The target is an ANTAR domain-containing protein from a Dehalococcoidia bacterium.

Target sequence: MKGNTEPRTTETGRLMTTDDLLQALNQVTSTADARALLSRAMRVTGARQHRQLQLSELVQMCEALAVEGGAIQKVAEEIAMSALRD

Starting binder sequence: MSREEKEREVERARRELSEAVVEALEHFLENPGSKDLSFRDKVIEAEAEFKAAIQKARPGDEEARKAVAKADFPVNVVVKLYEEQQEKLERAAQ

Predicted starting complex, target first:
């Protein structure tokens, strides 16, 4: 039995950062695409790089990302669900 | 129906959708383990009314399409949260 399921940062009370979002996006697209999508989302929402995102900021970031559709939308929805579940 | 009346209907439907989403999210967070899906259903109905109102007021409009896509996000999140929890509750009961 493997104990290698690492919790996402939101389970320990630590808020996600834009770097956490980048890592999640990188699971479904290239690092270059993920950086571009994240940069656009930060411009739209006003979120700042490397800072912990308040819940509302995180949800706004996910909303901006979800407009891309497809796998990006699914990742953004899952992140928002996880944050709101907690 | 005049353009003004159609736009007032869009604004009313947008407000009702926003309120339904907030109410559903608040209920979800405050009532873990609830099997009550009526708040999810209200969100689904309010979104359908909003989409219908936008289609009547602005058929084929690109800005209307973007507004619908933007509204889809919170609805999808809330609906999926309720459905995920219902599935967990059903598994726990087996």
């Amino acid at each position: 039995m493997k104990g290698n399921t690492e919790p996402r940062t939101t389970e320990t009370g630590r808020l996600m950062t834009t770097d956490d979002l980048l890592q999640a996006l990188n699971q479904v697209t290239s690092t270059a695409d993920a950086r571009a999508l994240l940069s656009r989302a930060m411009r739209v929402t006003g979120a700042r790089q490397h800072r912990q995102l308040q819940l509302s900021e995180l949800v706004q970031m996910c909303e901006a990302l979800a407009v891309e559709g497809g796998a990006i939308q699914k990742v953004a929805e899952e992140i928002a669900m996880s944050a709101l579940r907690d | 129906m005049s353009r003004e009346e159609k736009e007032r209907e869009v604004e009313r439907a947008r407000r009702e959708l926003s309120e339904a989403v907030v109410e559903a999210l608040e209920h979800f967070l405050e009532n873990p383990g609830s099997k009550d899906l009526s708040f999810r259903d209200k969100v689904i109905e309010a979104e359908a009314e909003f989409k219908a109102a936008i289609q009547k007021a602005r058929p084929g409009d690109e800005e209307a399409r973007k507004a619908v896509a933007k509204a889809d996000f919170p609805v999808n999140v809330v609906v999926k949260l309720y459905e995920e929890q219902q599935e967990k509750l059903e598994r726990a009961a087996q």

All structures and effects on binding described here are computed predictions, not measurements.

The first mutant was F73V+K88E, made from the starting design as the current lead. Both positions lay on the binder's third helix, where F73 rested against target C62, E63, A66, E77 and A80, while K88 had no lasting contact with the target. The mutant ranked worse and was dropped. It had no reliable pose on the target, perhaps because valine is too short to cover the surface spanned by a phenyl ring, although K88E may also have contributed.

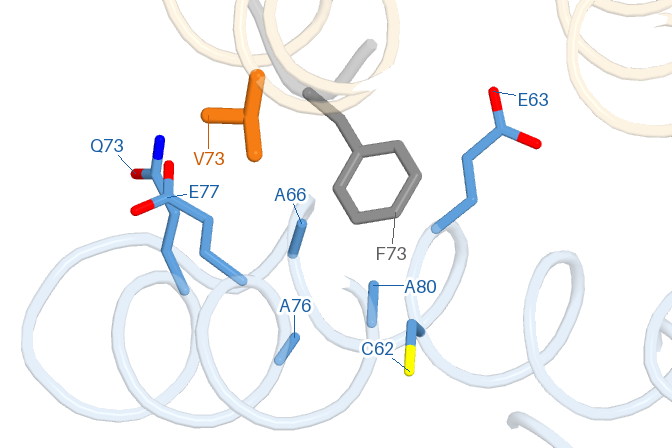
Binder F73V beside target C62, E63, A66, E77 and A80, with the old side chain in gray, the new one in orange and target residues in blue. Dashes in these pictures mark polar contacts in a single prediction; only those that persist from model to model count as bonds in the text.

F73H+N76H changed the same phenylalanine along with binder N76, which lay against target E77 and hydrogen-bonded to it. The result was a predicted loss, and the binder's placement became uncertain. Histidine keeps a flat ring but is smaller and more polar than phenylalanine, which may suit the nonpolar parts of this patch less well.

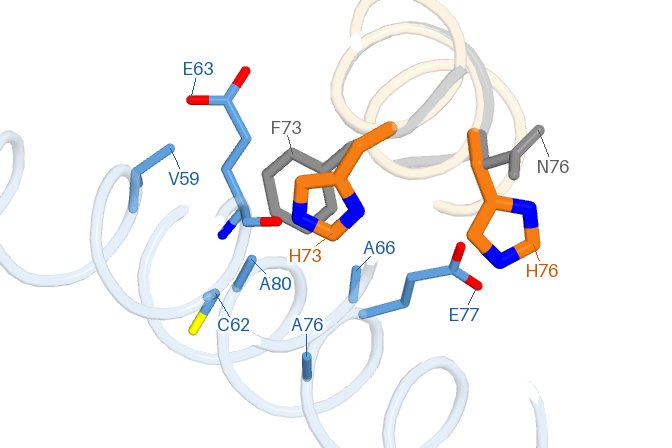
F73H+N76H overlaid on the earlier pose, near target C62, E63, A66 and E77.

In K70V+F73L, leucine replaced the ring, and valine replaced a lysine one turn away that leaned on target E63. The modelled interface deteriorated, leaving no dependable pose. Leucine is strongly hydrophobic, so this hinted that shape also mattered at position 73, though shortening K70 could have carried its own cost.

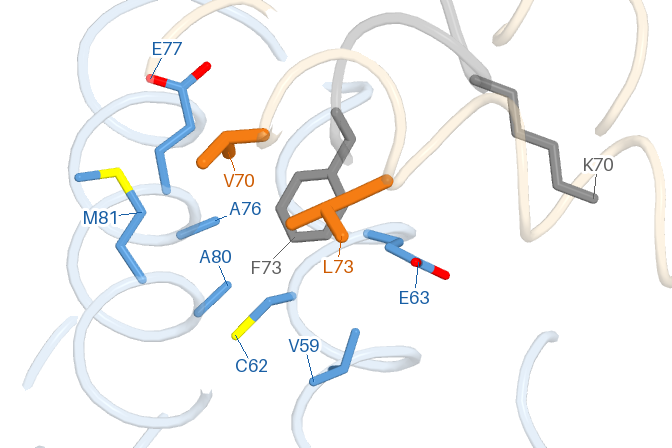
K70V+F73L with target V59, C62, E63, A76, E77 and A80.

K70R+F73I revisited these two neighbours of target E63, keeping the positive charge at position 70. It ranked worse than the current lead and could not be placed with confidence. As lysine to arginine is fairly conservative, the likelier cause was isoleucine, whose branched side chain cannot present a flat face.

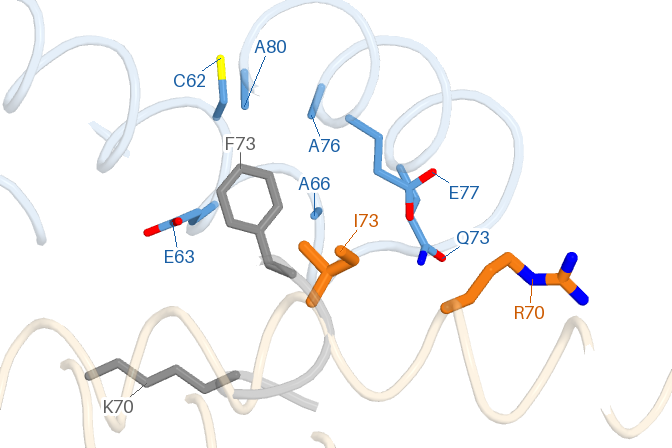
K70R+F73I with target C62, E63, A66, Q73 and E77.

Further along the third helix, N76Q+L81A lengthened the amide that hydrogen-bonded to target E77 and trimmed the leucine that touched target M81 and L84. The modelled interaction got weaker, and no clear pose emerged. Alanine probably gave up useful hydrophobic contact, while glutamine's extra carbon may have misplaced the amide.

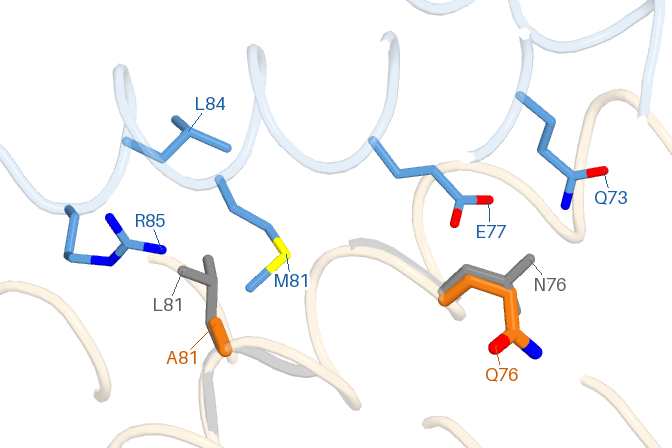
N76Q+L81A overlaid on the earlier pose, near target E77, M81, L84 and R85.

V77A+E84R altered binder V77, which sat against target E77, A80 and M81, and binder E84, which formed a salt bridge with target R85. A predicted loss followed, so the starting design remained the current lead. The pose was unreliable, but either mutation offered a plausible cause: alanine buries less surface, and arginine would face a target residue of like charge.

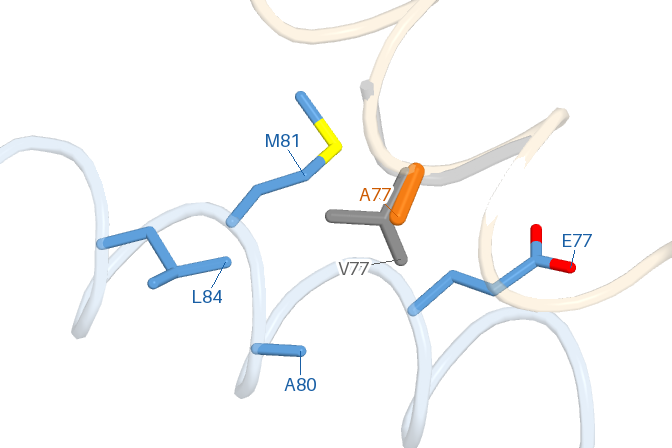
V77A overlaid on the earlier pose, near target E77, A80, M81 and L84.

E26N+P74N replaced a glutamate on the binder's first helix and a proline on its third, neither in regular contact with the target. This mutant ranked far better and became the current lead. N26 still had no stable partner, but N74 hydrogen-bonded to target E63. Binder A69 also settled against target V67, while binder L25 lost touch with target L84. Proline lacks a backbone NH and tends to distort helices, so its removal may have helped seat the helix as well as adding a polar contact. That made P74N the more natural explanation, although it was not tested alone.

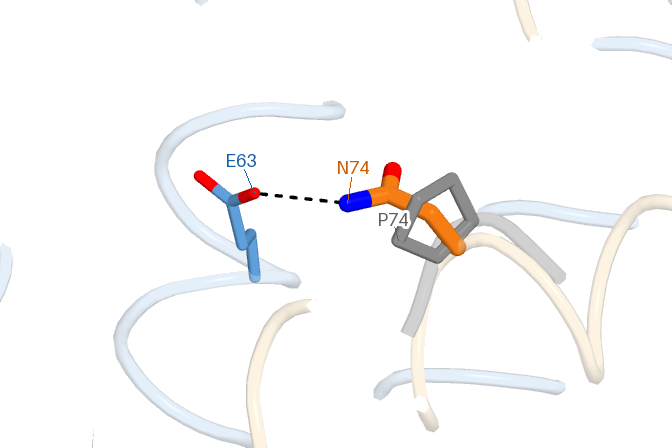
Binder P74N and target E63.

On this new background came F28L+F73W. Binder F28, on the first helix, only grazed target L84, whereas F73 now nestled among target V59, C62, E63, A66, A76, E77 and A80. The predicted loss was large, with no trustworthy pose. Tryptophan's double ring may have been too bulky for the site, though the effect of F28L could not be separated out.

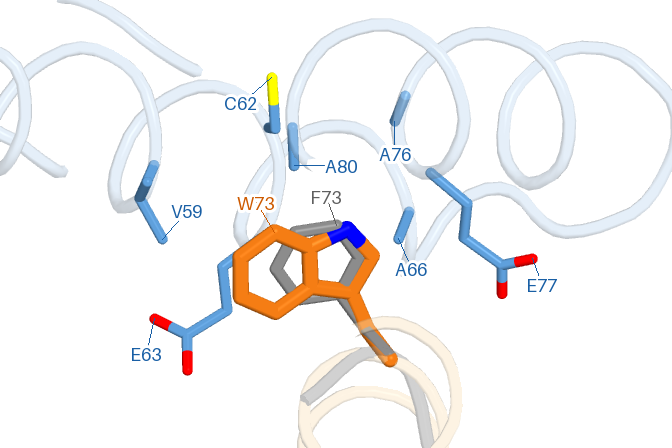
F73W overlaid on the earlier pose, among target V59, C62, E63, A66, A76, E77 and A80.

V22D+K80G combined changes on the first and third helices. V22 had no consistent target contact. K80 lay on target M81 and formed a salt bridge with target E77, but also sat near the positive charge of target K74. The modelled interface improved, and both mutations were carried forward into the current lead. D22 made a salt bridge with target K2, in a loop, while G80 hardly reached target M81. Binder L25 regained target L84, and binder V77 picked up contact with target A80. The new charge pair, relief of lysine–lysine repulsion and closer packing may together have outweighed the salt bridge given up.

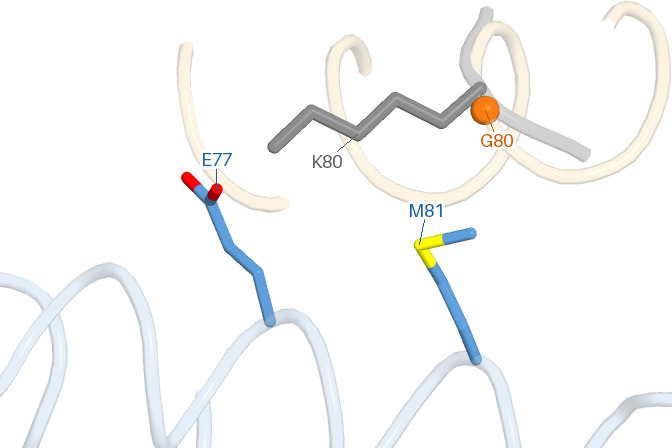
Binder K80G beside target E77 and M81.

N26D+R65K changed binder N26, which had no regular partner, and binder R65, which brushed target V67 from the third helix. The ranking was essentially unchanged, and the current lead was kept. Neither new residue engaged the target consistently, suggesting that these peripheral positions tolerated such substitutions.

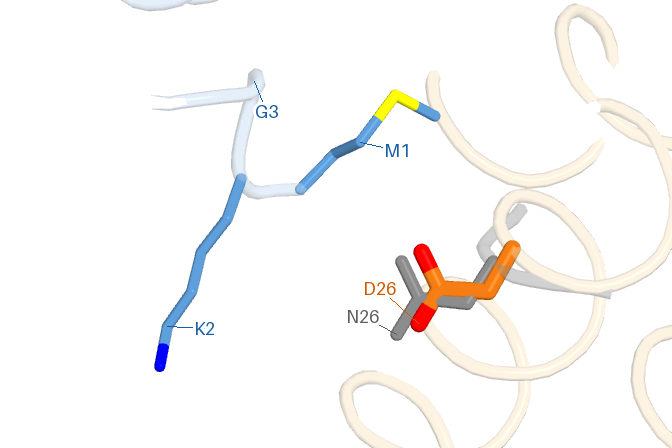
Binder N26D with target M1, K2 and G3.

G80A+L81I added a methyl group to the glycine that skimmed target M81 and reshaped the leucine lying against target M81, L84 and R85. The modelled interaction weakened. A80 now pressed on target M81 and binder E84 added packing against target R85, but I81 reached only target M81 and L84. Isoleucine branches closer to the backbone and may have fitted less well, or alanine may have hindered close approach. Added contacts did not guarantee a better prediction.

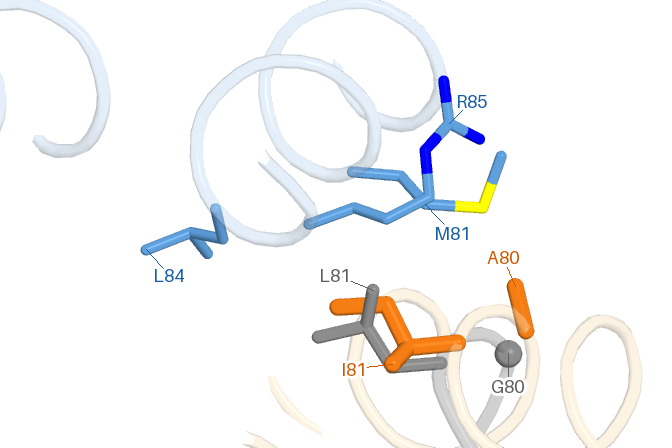
G80A+L81I beside target M81, L84 and R85.

F28L+F73R replaced F28, by now without a persistent target contact, and F73, still lodged between the target's V59–A66 and A76–A80 stretches. The mutant ranked far worse and had no convincing pose. Acidic target E63 and E77 might seem inviting to arginine, but the site also held valine, cysteine and alanines, among which a charge would probably be costly to bury.

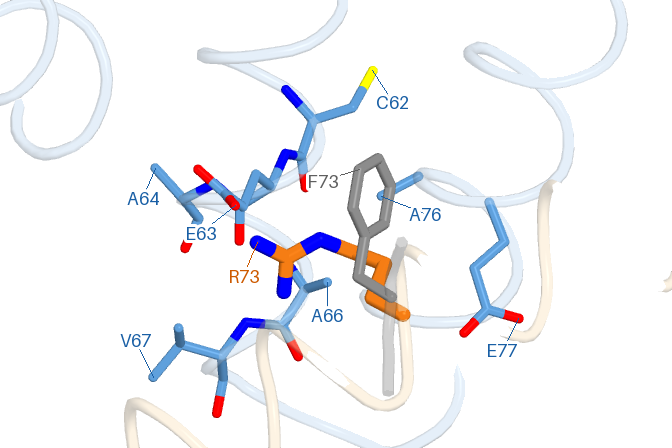
F73R overlaid on the earlier pose, near target C62, E63, A66, A76 and E77.

L81Y+E84K changed two binder residues that both touched target M81. L81 also met target L84 and R85, and E84 paired with the charge of that arginine. The modelled interface deteriorated sharply. Y81 kept target L84 and R85 but lost M81, while K84 touched target M81 and made no salt bridge. Charge reversal and a poorly fitting tyrosine were both likely contributors.

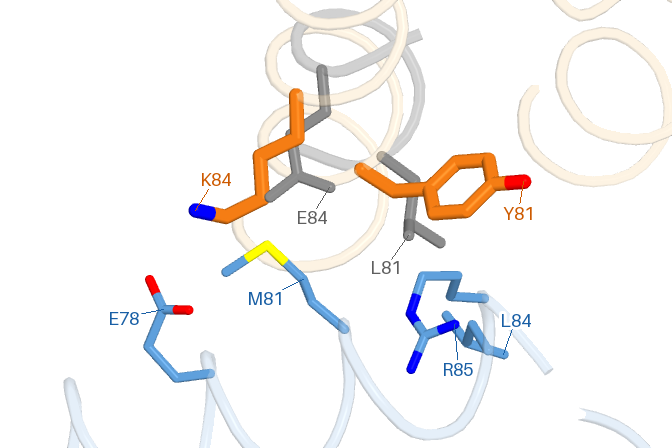
L81Y+E84K with target E78, M81, L84 and R85.

In F73M+N76R, flexible side chains replaced the ring in the patch around target C62 and the asparagine hydrogen-bonded to target E77. This brought a large predicted loss. R76 formed a salt bridge with target E77, but M73 lacked the ring's contacts with target V59, A76 and A80, and binder L25 came away from target L84. The new charge pair apparently could not make up for the missing nonpolar packing.

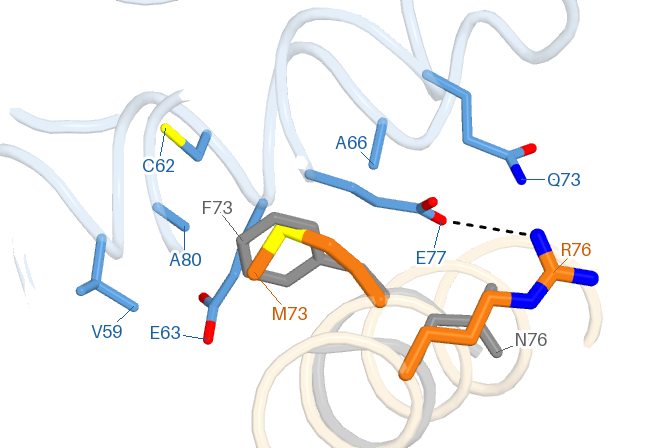
F73M+N76R with target V59, C62, E63, A66, E77 and A80.

K70Y+F73Y put tyrosines in place of K70, which lay along target E63 and V67, and F73, whose contacts included target V59, A76 and A80. The modelled interaction became much weaker. The binder took a different pose, with Y73 against target V44, Q60, E63 and A64. Y70 touched target E63, A66, V67, Q73 and E77, and hydrogen-bonded to E77. The phenylalanine's site may have had no room for a hydroxyl, or Y70 may have competed for part of it.

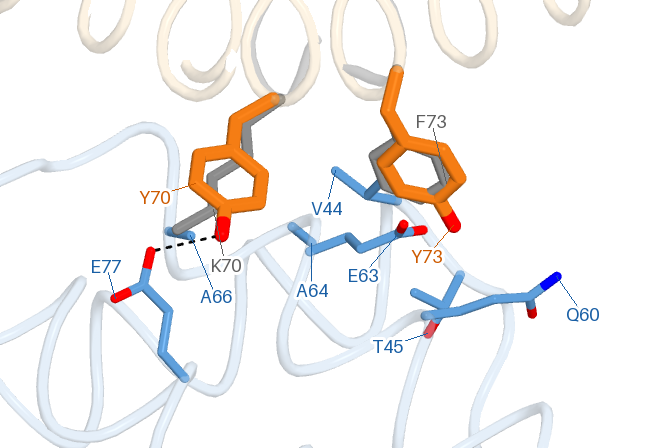
K70Y+F73Y with the old binder overlaid on the new pose, near target V44, Q60, E63, A64, A66 and E77.

N26V+L81F exchanged N26, still without a steady partner, and L81, the leucine on target M81, L84 and R85. It ranked worse than the current lead. V26 found no partner either, and F81 kept the leucine's neighbours, yet binder L25 lost target L84 and binder V77 lost target A80. The larger ring may have propped the surfaces apart.

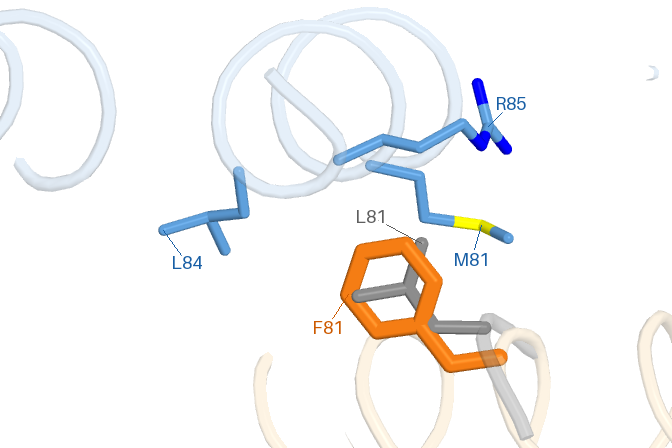
Binder L81F beside target M81, L84 and R85.

L25R+L81I replaced two binder leucines that converged on target L84 from different helices. The outcome was a predicted loss. R25 still lay against target L84 and binder E84 gained packing on target R85, but I81 retained only target M81. Both mutants containing isoleucine here had reduced reach, pointing to leucine's shape as useful, although neither isolated it.

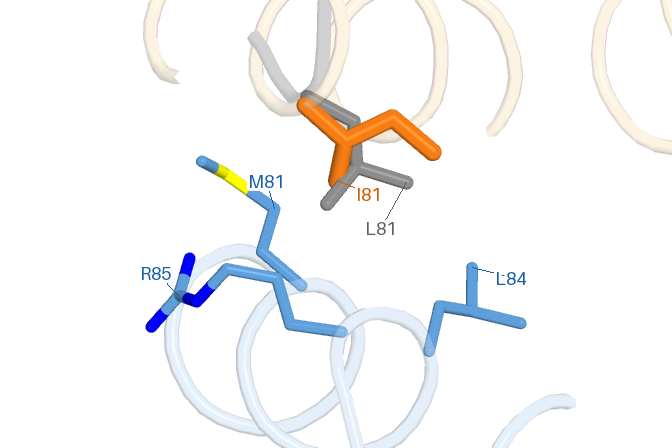
Binder L81I beside target M81, L84 and R85.

R65E+F73L reversed the charge of a residue in glancing contact with target V67 and replaced the ring that spanned from target V59 to A80. The mutant ranked far worse, and its position on the target was unresolved. Leucine at 73 had now accompanied a loss with different partner mutations, making the missing ring the likeliest common cause.

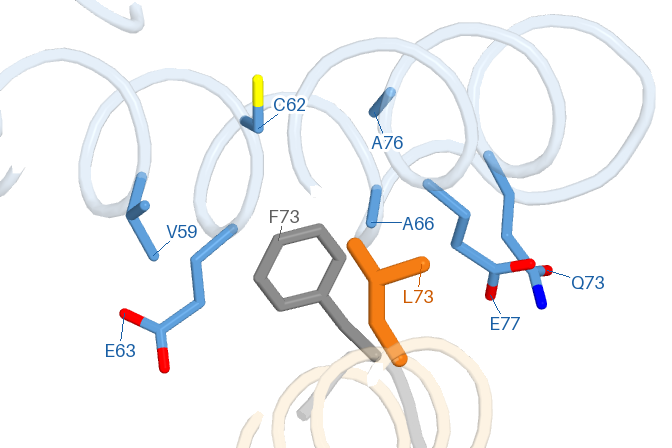
F73L overlaid on the earlier pose, near target V59, C62, E63, A66, A76 and E77.

The best design overall was V22D+E26N+P74N+K80G, which ranked far better than the start and had a confidently predicted interface.

Final binder sequence: MSREEKEREVERARRELSEAVDEALNHFLENPGSKDLSFRDKVIEAEAEFKAAIQKARPGDEEARKAVAKADFNVNVVVGLYEEQQEKLERAAQ

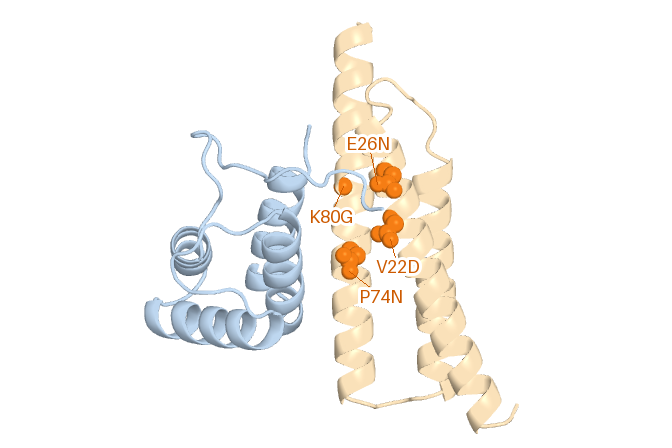
The final complex, with the target in pale blue, the binder in pale orange and the side chains that differ from the start as orange spheres.

The predictions favored a binder that laid its third helix across the target's helical surface, with phenylalanine at position 73 among target V59, C62, E63, A66, A76, E77 and A80. Every replacement tried there ranked lower, though always alongside a second mutation. Medium-sized hydrophobic side chains continued the interface: binder V77 on target A80 and M81, binder L81 on target M81, L84 and R85, and binder L25 on target L84. At the other end, binder K66, A69 and K70 covered target V67.

Around this core, the favored design matched the target's charges with polar partners. Binder N74 and N76 hydrogen-bonded to target E63 and E77, respectively, while acidic binder D22 and E84 paired with target K2 and R85. It also had glycine at position 80 and no proline at 74. Within the limits of paired mutations, the predictions argued against replacing binder F73, shrinking V77, changing the size or branching of L81, or placing a positive charge at binder position 84.